The starting design was a 126-residue nanobody that reached its target, a bacterial FlgD/Vpr Ig-like domain-containing protein, with all three CDR loops.

Target: MKNYPNPFNPSTTISYTLPEASTVRLTIYNILGQQVRTLINNRQAAGIHAVQWDGHDDAGRSVASGLYFYRLTAGEFTQTQKMLLLK

Starting nanobody: QVQLVESGGGLVQAGGSLRLSCAASGNILWIHGWGWYRQTPGSQRELVATIEYNPVTGAGNTNYVDSVKGRFTISGDNAKNTVYLQMSSLKPEDTAVYYCNLKAILDDDIKLYDYWGQGTQVTVSS

In silico complex, binder last:
């Protein structure tokens, strides 16, 4: 799992591969560990997926430049990566 | 979980030097900062030095208690999950148990926590 571009402004695409159909949750966090945005919370088929983050929180507000984390959970599979927003 | 292991303490004559090290185990996602604190019996734990990192630039910002400025230097090697305290021109007043502190987010729980070591004794003889 990785995002491109990185650093990004204000949009990046997160790509991942599911080995089997799963309930997927993809969530963005800030450096304090607070949830910023939920991008995916549904069932997805096996294969390659991509989703864009536009640099906005769940309330639709633009977030500040900084380090963010994205966490994918798919069944028993969990992975976390870092990304850098530079406005 | 994170375990912090301090090393480098001991007995040293006044005017001498010691280098404290603290290594963190575990999968750390982000190091917000490190600290060194010290405590003598019957007193509260005192801040000695901190280093905190700008998440955009990666630059470390240091802060020291006045009594150690110019004598002690905090530095981090975050690629090794390790912090150092270089202590020079040591005085008997520097005698204490020294604790390292880590403010970090771990890979398994995206939440900012404080972690503390068990301490290492520094004794400065006159």
């Amino acid at each position: 799992m990785k995002n491109y571009p990185n650093p990004f402004n204000p949009s990046t695409t997160i790509s991942y591969t599911l080995p089997e159909a799963s309930t997927v949750r993809l969530t963005i966090y800030n450096i304090l560990g607070q949830q910023v945005r939920t991008l995916i919370n549904n069932r997805q088929a096996a294969g390659i997926h991509a989703v864009q983050w536009d640099g906005h929180d769940d309330a639709g507000r633009s977030v500040a430049s900084g380090l963010y984390f994205y966490r994918l959970t798919a069944g028993e599979f969990t992975q976390t990566q870092k990304m850098l927003l530079l406005k | 979980q994170v375990q912090l292991v301090e090393s480098g303490g001991g007995l040293v004559q006044a005017g001498g030097s010691l280098r404290l090290s603290c290594a963190a185990s575990g999968n750390i996602l982000w190091i917000h900062g490190w600290g060194w604190y010290r405590q003598t019996p019957g007193s509260q734990r005192e801040l000695v030095a901190t280093i905190e990192y700008n998440p955009v630039t990666g630059a470390g910002n240091t802060n020291y208690v006045d009594s150690v400025k110019g004598r002690f230097t905090i530095s981090g090697d975050n690629a090794k999950n390790t912090v150092y305290l270089q202590m020079s021109s040591l005085k008997p007043e520097d005698t204490a148990v020294y604790y390292c502190n880590l403010k970090a987010i771990l890979d398994d729980d995206i939440k900012l926590y404080d972690y503390w070591g068990q301490g290492t004794q520094v004794t400065v003889s006159s």

Residues are numbered sequentially along each chain, without an antibody numbering scheme. All structures and outcomes here are model predictions, and experiments might tell a different story.

In CDR1, the binder's Leu29 lay against target Phe69 and Thr80, and its Trp30 against target Leu67 and Phe69. Pro55 in CDR2 met target Ile31. In CDR3, Ile105 touched target Ile31 and Phe69, the backbone of Asp107 hydrogen-bonded to target Arg71, and Ile110 rested among target Tyr29, Gly33, Phe69, Arg71 and Thr80. Each candidate was built on the best design so far, called the reference, and compared with it.

With H32R/D107E, the binder was predicted to hold the target about as tightly as before. Neither histidine nor arginine at binder position 32 made a lasting contact. The backbone hydrogen bond from position 107 moved from target Arg71 to Thr80, while binder Leu29 gained contacts with target Gln81 and Lys82 and binder Ile105 left target Ile31. These shifts may have cancelled out, and the starting design remained the reference.

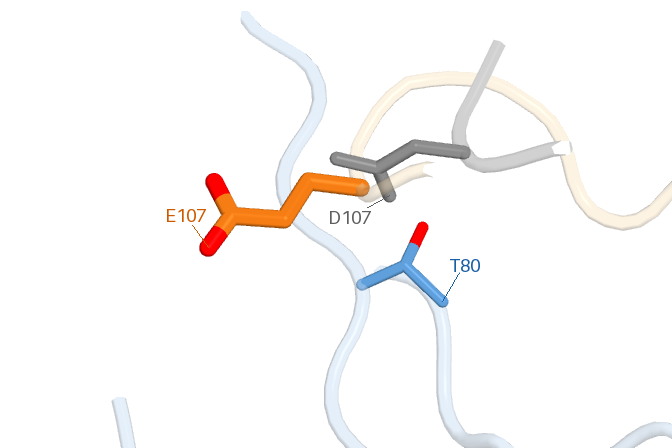
D107E beside target Thr80, with the old side chain in gray, the new one in orange and target residues in blue. In every panel, a dashed line is a polar contact in that particular model; a bond that most other predictions lack is treated as absent in the text.

The I110F variant was a worse binder than the reference in the model. Phenylalanine reached the same target residues as isoleucine, and binder Asp107 traded its backbone bond to target Arg71 for a salt bridge with it and a hydrogen bond to Thr80. The contacts offer no clear explanation, though a rigid ring may fit this spot less comfortably.

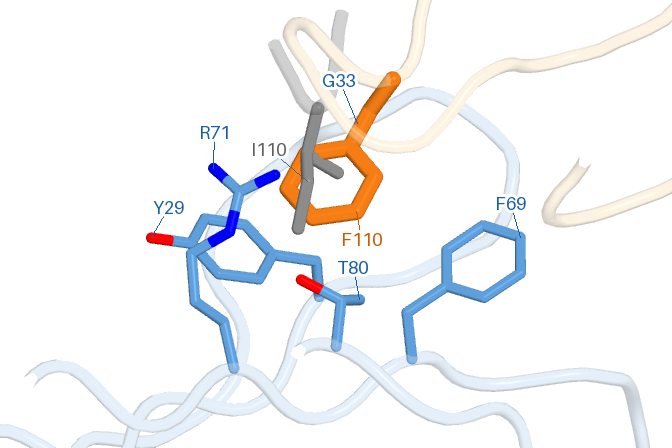
I110F among target Tyr29, Gly33, Phe69, Arg71 and Thr80.

Given L29I, the binder was expected to bind much as it already did. Isoleucine kept the contacts with target Phe69 and Thr80 and added Gln81. It matches leucine in size and hydrophobicity, which probably let it do the same job. The reference kept leucine.

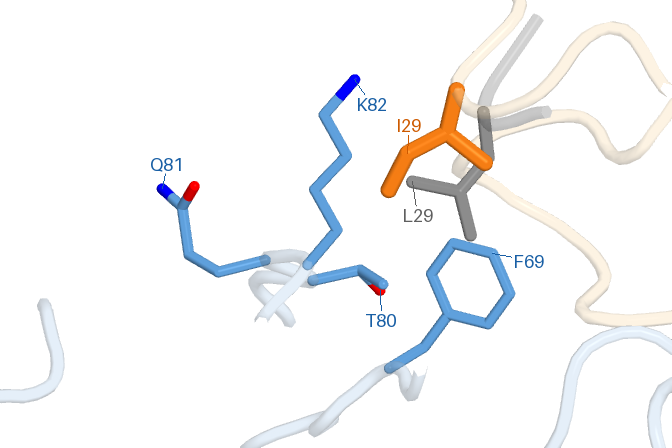
L29I with target Phe69, Thr80, Gln81 and Lys82.

Once V56I was made, the predicted interaction was strengthened. Valine in CDR2 had only grazed target Ser65, Gly66, Leu84 and Leu86, whereas isoleucine settled against Ser65, Gly66 and Leu86. One extra carbon seems to have closed a gap at the edge of the site. This candidate became the reference.

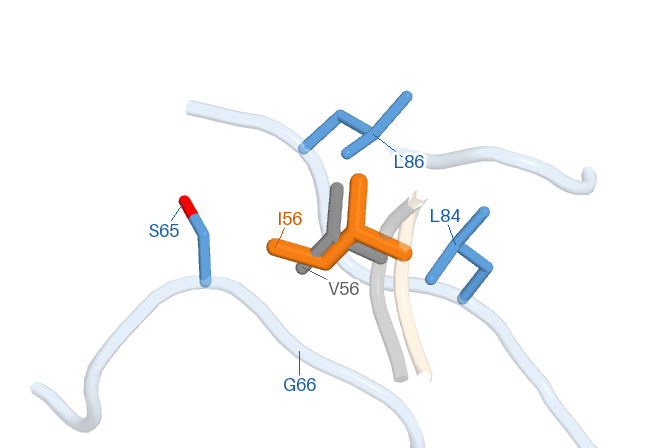
V56I with target Ser65, Gly66, Leu84 and Leu86.

After L29Y, computed affinity fell sharply. In the new reference, binder Leu29 lay against target Phe69, Thr80 and Lys82, and its backbone hydrogen-bonded to Lys82. With tyrosine, the model could not place the binder reliably. A long aromatic side chain may simply be too big for that space.

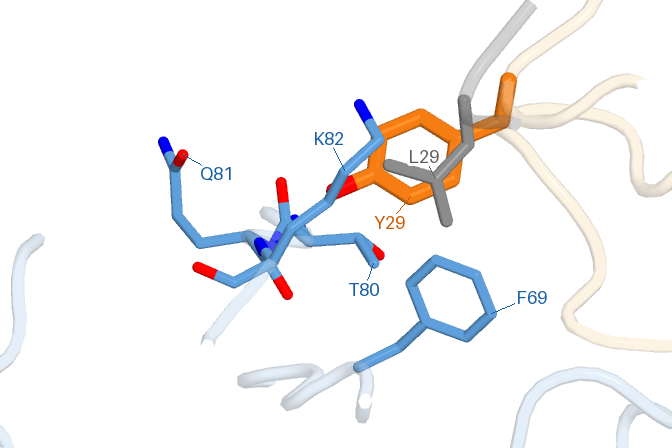
L29Y with target Phe69, Thr80, Gln81 and Lys82.

The binder with L29A was a far weaker predicted hit than the reference. It too lacked a trustworthy placement, so there were no new contacts to read. A methyl group presumably covers too little of the surface that leucine buried around target Phe69.

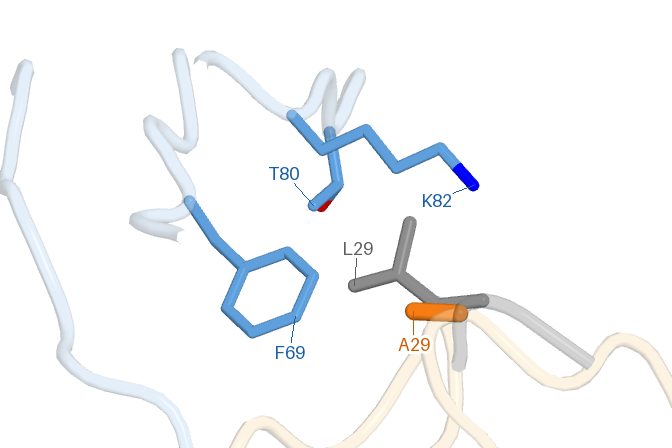
L29A with target Phe69, Thr80 and Lys82.

With P55L/D108H, the modelled binder held the target less tightly. Binder Pro55 had touched target Ile31 and Leu67, but leucine kept only Leu67. Binder Asp108 had a backbone hydrogen bond to target Arg71, which histidine merely brushed. Contacts from binder Leu29 to target Lys82 and binder Ile56 to target Gly66 also disappeared. Either change could have been responsible.

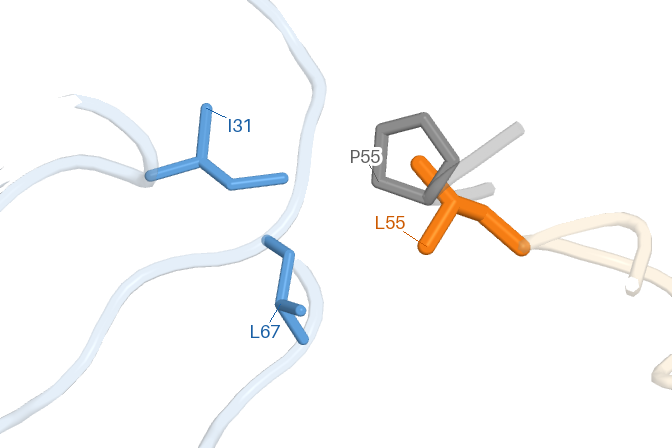
P55L with target Ile31 and Leu67.

The L29P variant was predicted to be a much worse binder than the reference, and its position on the target was uncertain. Proline is short, constrains the loop and has no backbone NH. It could plausibly have disturbed both leucine's packing and the backbone bond to target Lys82.

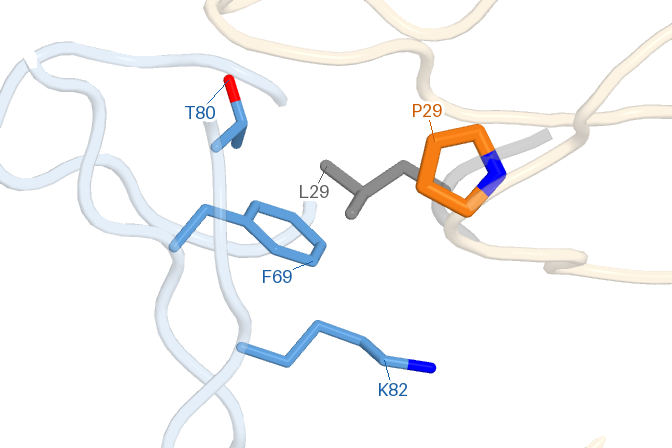
L29P, laid onto the earlier design's pose, with target Phe69, Thr80 and Lys82.

Given P55E, the binder was expected to bind far better. Glutamate kept proline's contacts with target Ile31 and Leu67, added Gly66 and hydrogen-bonded to the backbone of Leu67. Binder His32 also engaged, resting against target Ile31 and bonding to its backbone. Glutamate seems well suited here because its methylene groups can lie along hydrophobic residues while its carboxylate accepts a bond from the main chain. This became the reference.

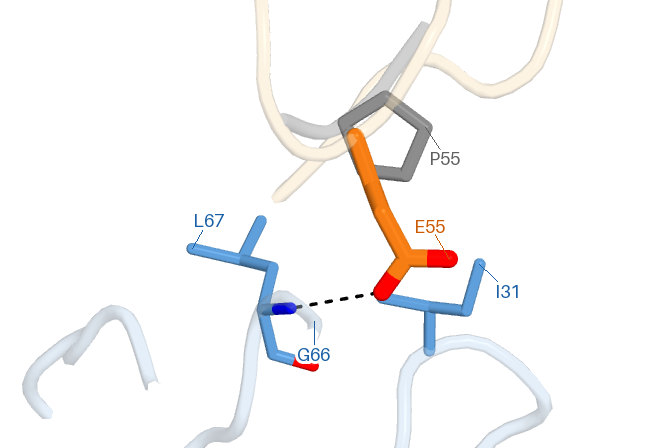
P55E with target Ile31, Gly66 and Leu67.

Once L112T was made, the predicted interaction was badly undermined. Leu112 in CDR3 had leaned on target Leu32, while threonine only skimmed Ile31. Binder Ile110 gained target Phe69, but binder His32 lost its hydrogen bond, and binder Leu29 and Ile56 lost target Lys82 and Leu86, respectively. Such scattered losses suggest that the leucine helped seat the whole binder.

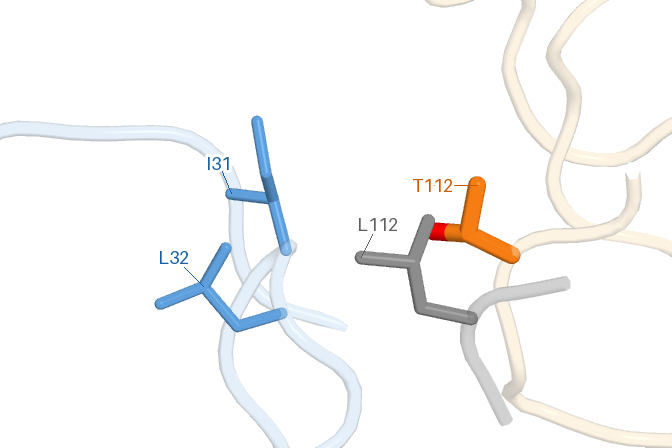
L112T with target Ile31 and Leu32.

After E55R/D107G, computed affinity was greatly reduced, and no dependable binding arrangement emerged. Arginine cannot accept a hydrogen bond as glutamate can, and glycine may have loosened the stretch of CDR3 that bonded to target Arg71. The two effects could not be separated.

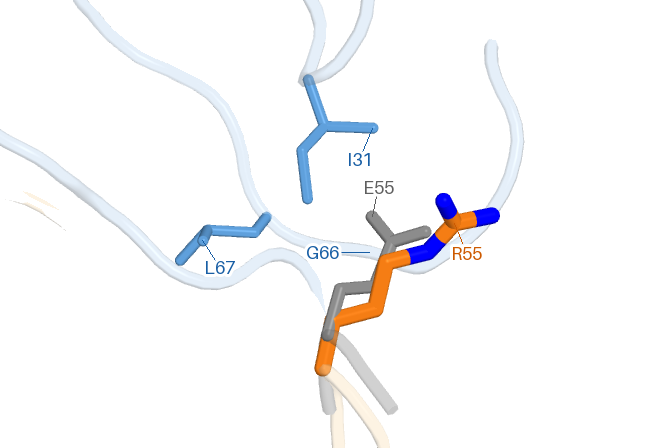
E55R with target Ile31, Gly66 and Leu67.

The binder with D107L was a predicted hit comparable to the reference. Leucine preserved the hydrogen bond to target Arg71, which came from the binder's backbone and so apparently did not need an acidic side chain. Aspartate stayed in the reference.

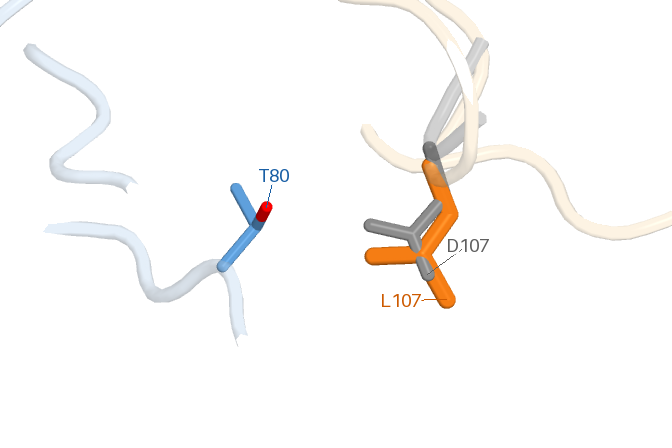
D107L near target Thr80.

With D108W, the binder appeared in the model to bind less tightly. Position 108 kept its backbone bond to target Arg71, but neighboring Asp107 lost its own. Binder Ile56 also left target Leu86, although Ile110 gained Phe69. The bulky ring may have shifted the loop, or the loss of negative charge near the arginine may have mattered.

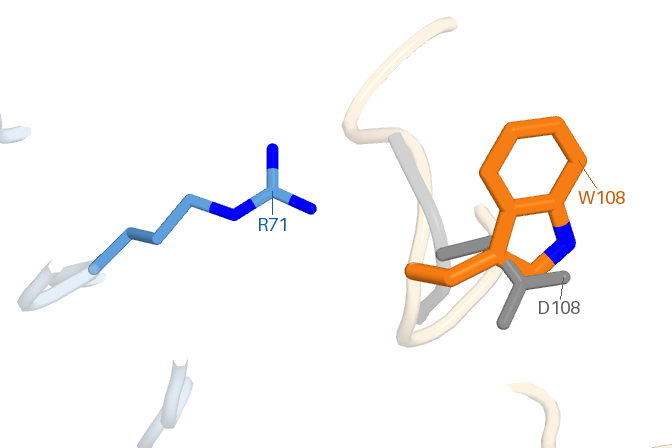
D108W with target Arg71.

The L29G variant was a far worse predicted binder than the reference, and the model found no convincing way to seat it. Glycine leaves nothing to set against target Phe69, Thr80 and Lys82 and makes the loop more flexible, both plausible costs.

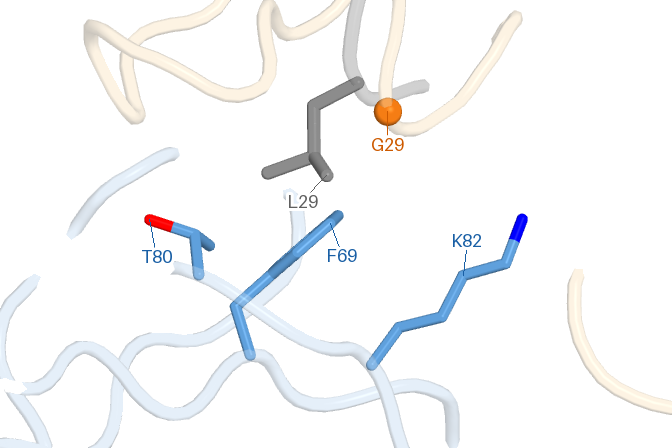
L29G with target Phe69, Thr80 and Lys82.

Given W30Y/D108E, the binder was expected to bind better. Tyrosine kept tryptophan's contacts with target Leu67 and Phe69 and added Ile31, while glutamate retained the backbone bond to target Arg71 and the negative charge. The smaller ring may have fitted the hydrophobic patch more neatly, but neither change was tested alone. Both were carried into the new reference.

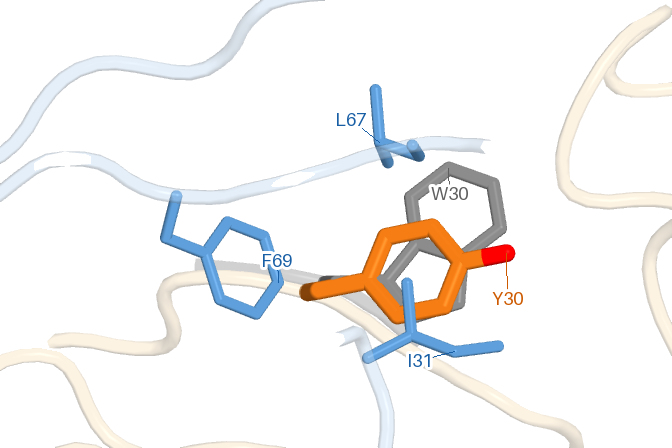
W30Y with target Ile31, Leu67 and Phe69.

Once Y30W/I56V was made, restoring the starting residues at both positions, the predicted interaction was weakened. Tryptophan touched the same target residues as tyrosine this time. Isoleucine, however, had been resting on target Leu84 and Leu86, and valine hardly reached them. That agrees with the earlier V56I result, though the ring swap may also have contributed.

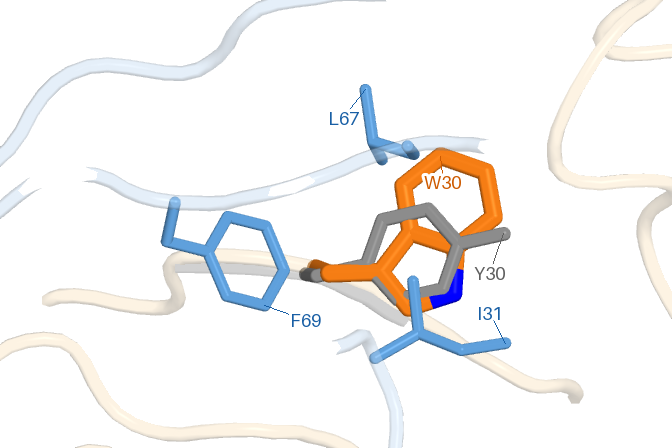
Y30W with target Ile31, Leu67 and Phe69.

After E55M, computed affinity dropped steeply. Methionine still touched target Ile31 and Leu67 but lost Gly66 and the bond to the Leu67 backbone. Binder His32 came away from target Ile31 and binder Ile105 from target Leu32, although Ile110 gained Phe69. Since methionine is roughly as long as glutamate, this points to the carboxylate as the valuable part.

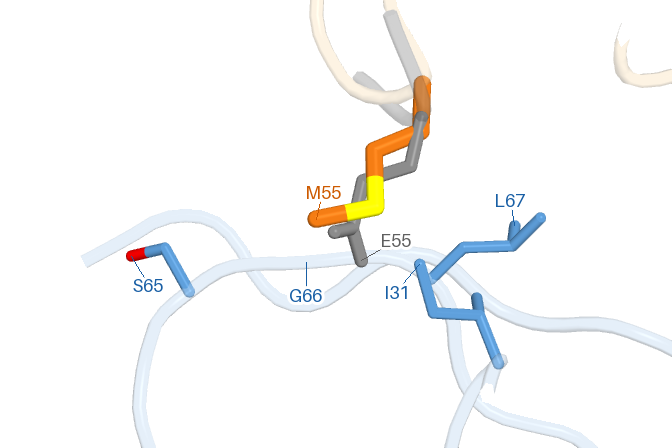
E55M with target Ile31, Ser65, Gly66 and Leu67.

The binder with E55Y/L112Y was a much weaker predicted hit than the reference. Tyr55 lay against target Gly66, Leu67 and Leu84 without glutamate's hydrogen bond, and both it and binder Tyr30 lost target Ile31. Position 112 only grazed target Leu32 before and after. Losing glutamate is the likelier cause, although the pairing leaves that open.

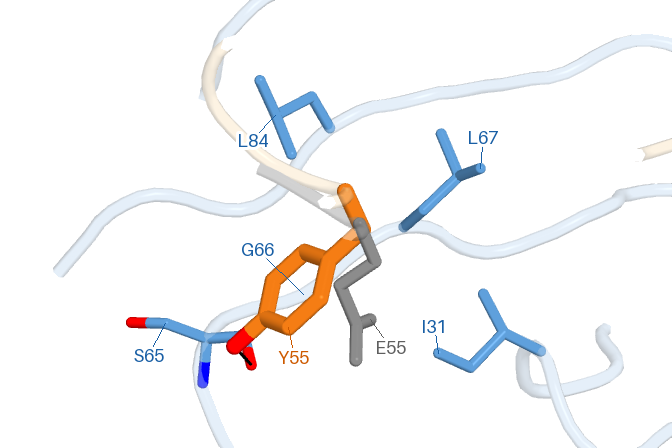
E55Y with target Ile31, Ser65, Gly66, Leu67 and Leu84.

With L29V/D107S, the binder was predicted to hold the target far less tightly. Valine kept target Phe69 and Thr80 and touched Gln81, but lost both the packing and the backbone bond at Lys82. The backbone bond from position 107 moved from target Arg71 to Thr80, and binder Ile105 left target Leu32. Position 107 had tolerated other replacements, so the shorter side chain at 29 is the stronger suspect, but it was not isolated.

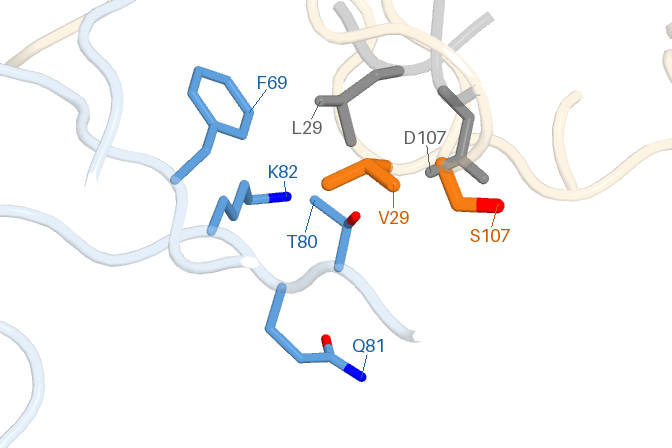
L29V/D107S with target Phe69, Thr80, Gln81 and Lys82.

The best design overall was the W30Y/D108E candidate, which carried W30Y/P55E/V56I/D108E relative to the start. It was predicted to bind far better than the starting nanobody, with a confidently modelled interface.

Final nanobody: QVQLVESGGGLVQAGGSLRLSCAASGNILYIHGWGWYRQTPGSQRELVATIEYNEITGAGNTNYVDSVKGRFTISGDNAKNTVYLQMSSLKPEDTAVYYCNLKAILDEDIKLYDYWGQGTQVTVSS

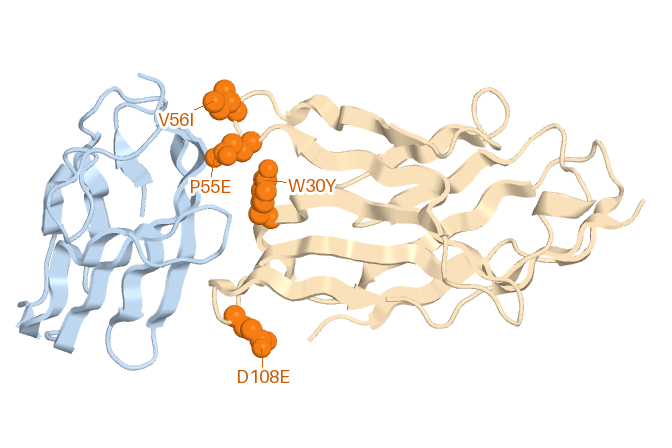
The whole final complex, with the target in pale blue, the binder in pale orange and the side chains that differ from the start as orange spheres.

For this target, the predictions favor a binder that covers the hydrophobic patch around target Ile31, Leu67 and Phe69 and bonds to the exposed backbone there. Binder position 29 needs a leucine-sized aliphatic side chain against target Phe69 and Thr80, with isoleucine an acceptable substitute. Position 55 does best with glutamate bonding to the backbone of target Leu67, accompanied by binder His32 at target Ile31. Isoleucine at 56 reaches target Leu84 and Leu86, and an aromatic residue at 30 covers the central patch, with tyrosine favored only in combination with Glu108.

In CDR3, the predictions favor keeping Ile105, which was never varied, along with Ile110 and Leu112. Positions 107 and 108 meet target Arg71 through their backbones, with some side-chain freedom at 107 and an apparent preference for an acid at 108. The changes to avoid are small residues, proline or tyrosine at 29, loss of the carboxylate at 55, tryptophan at 108, phenylalanine at 110 and threonine at 112.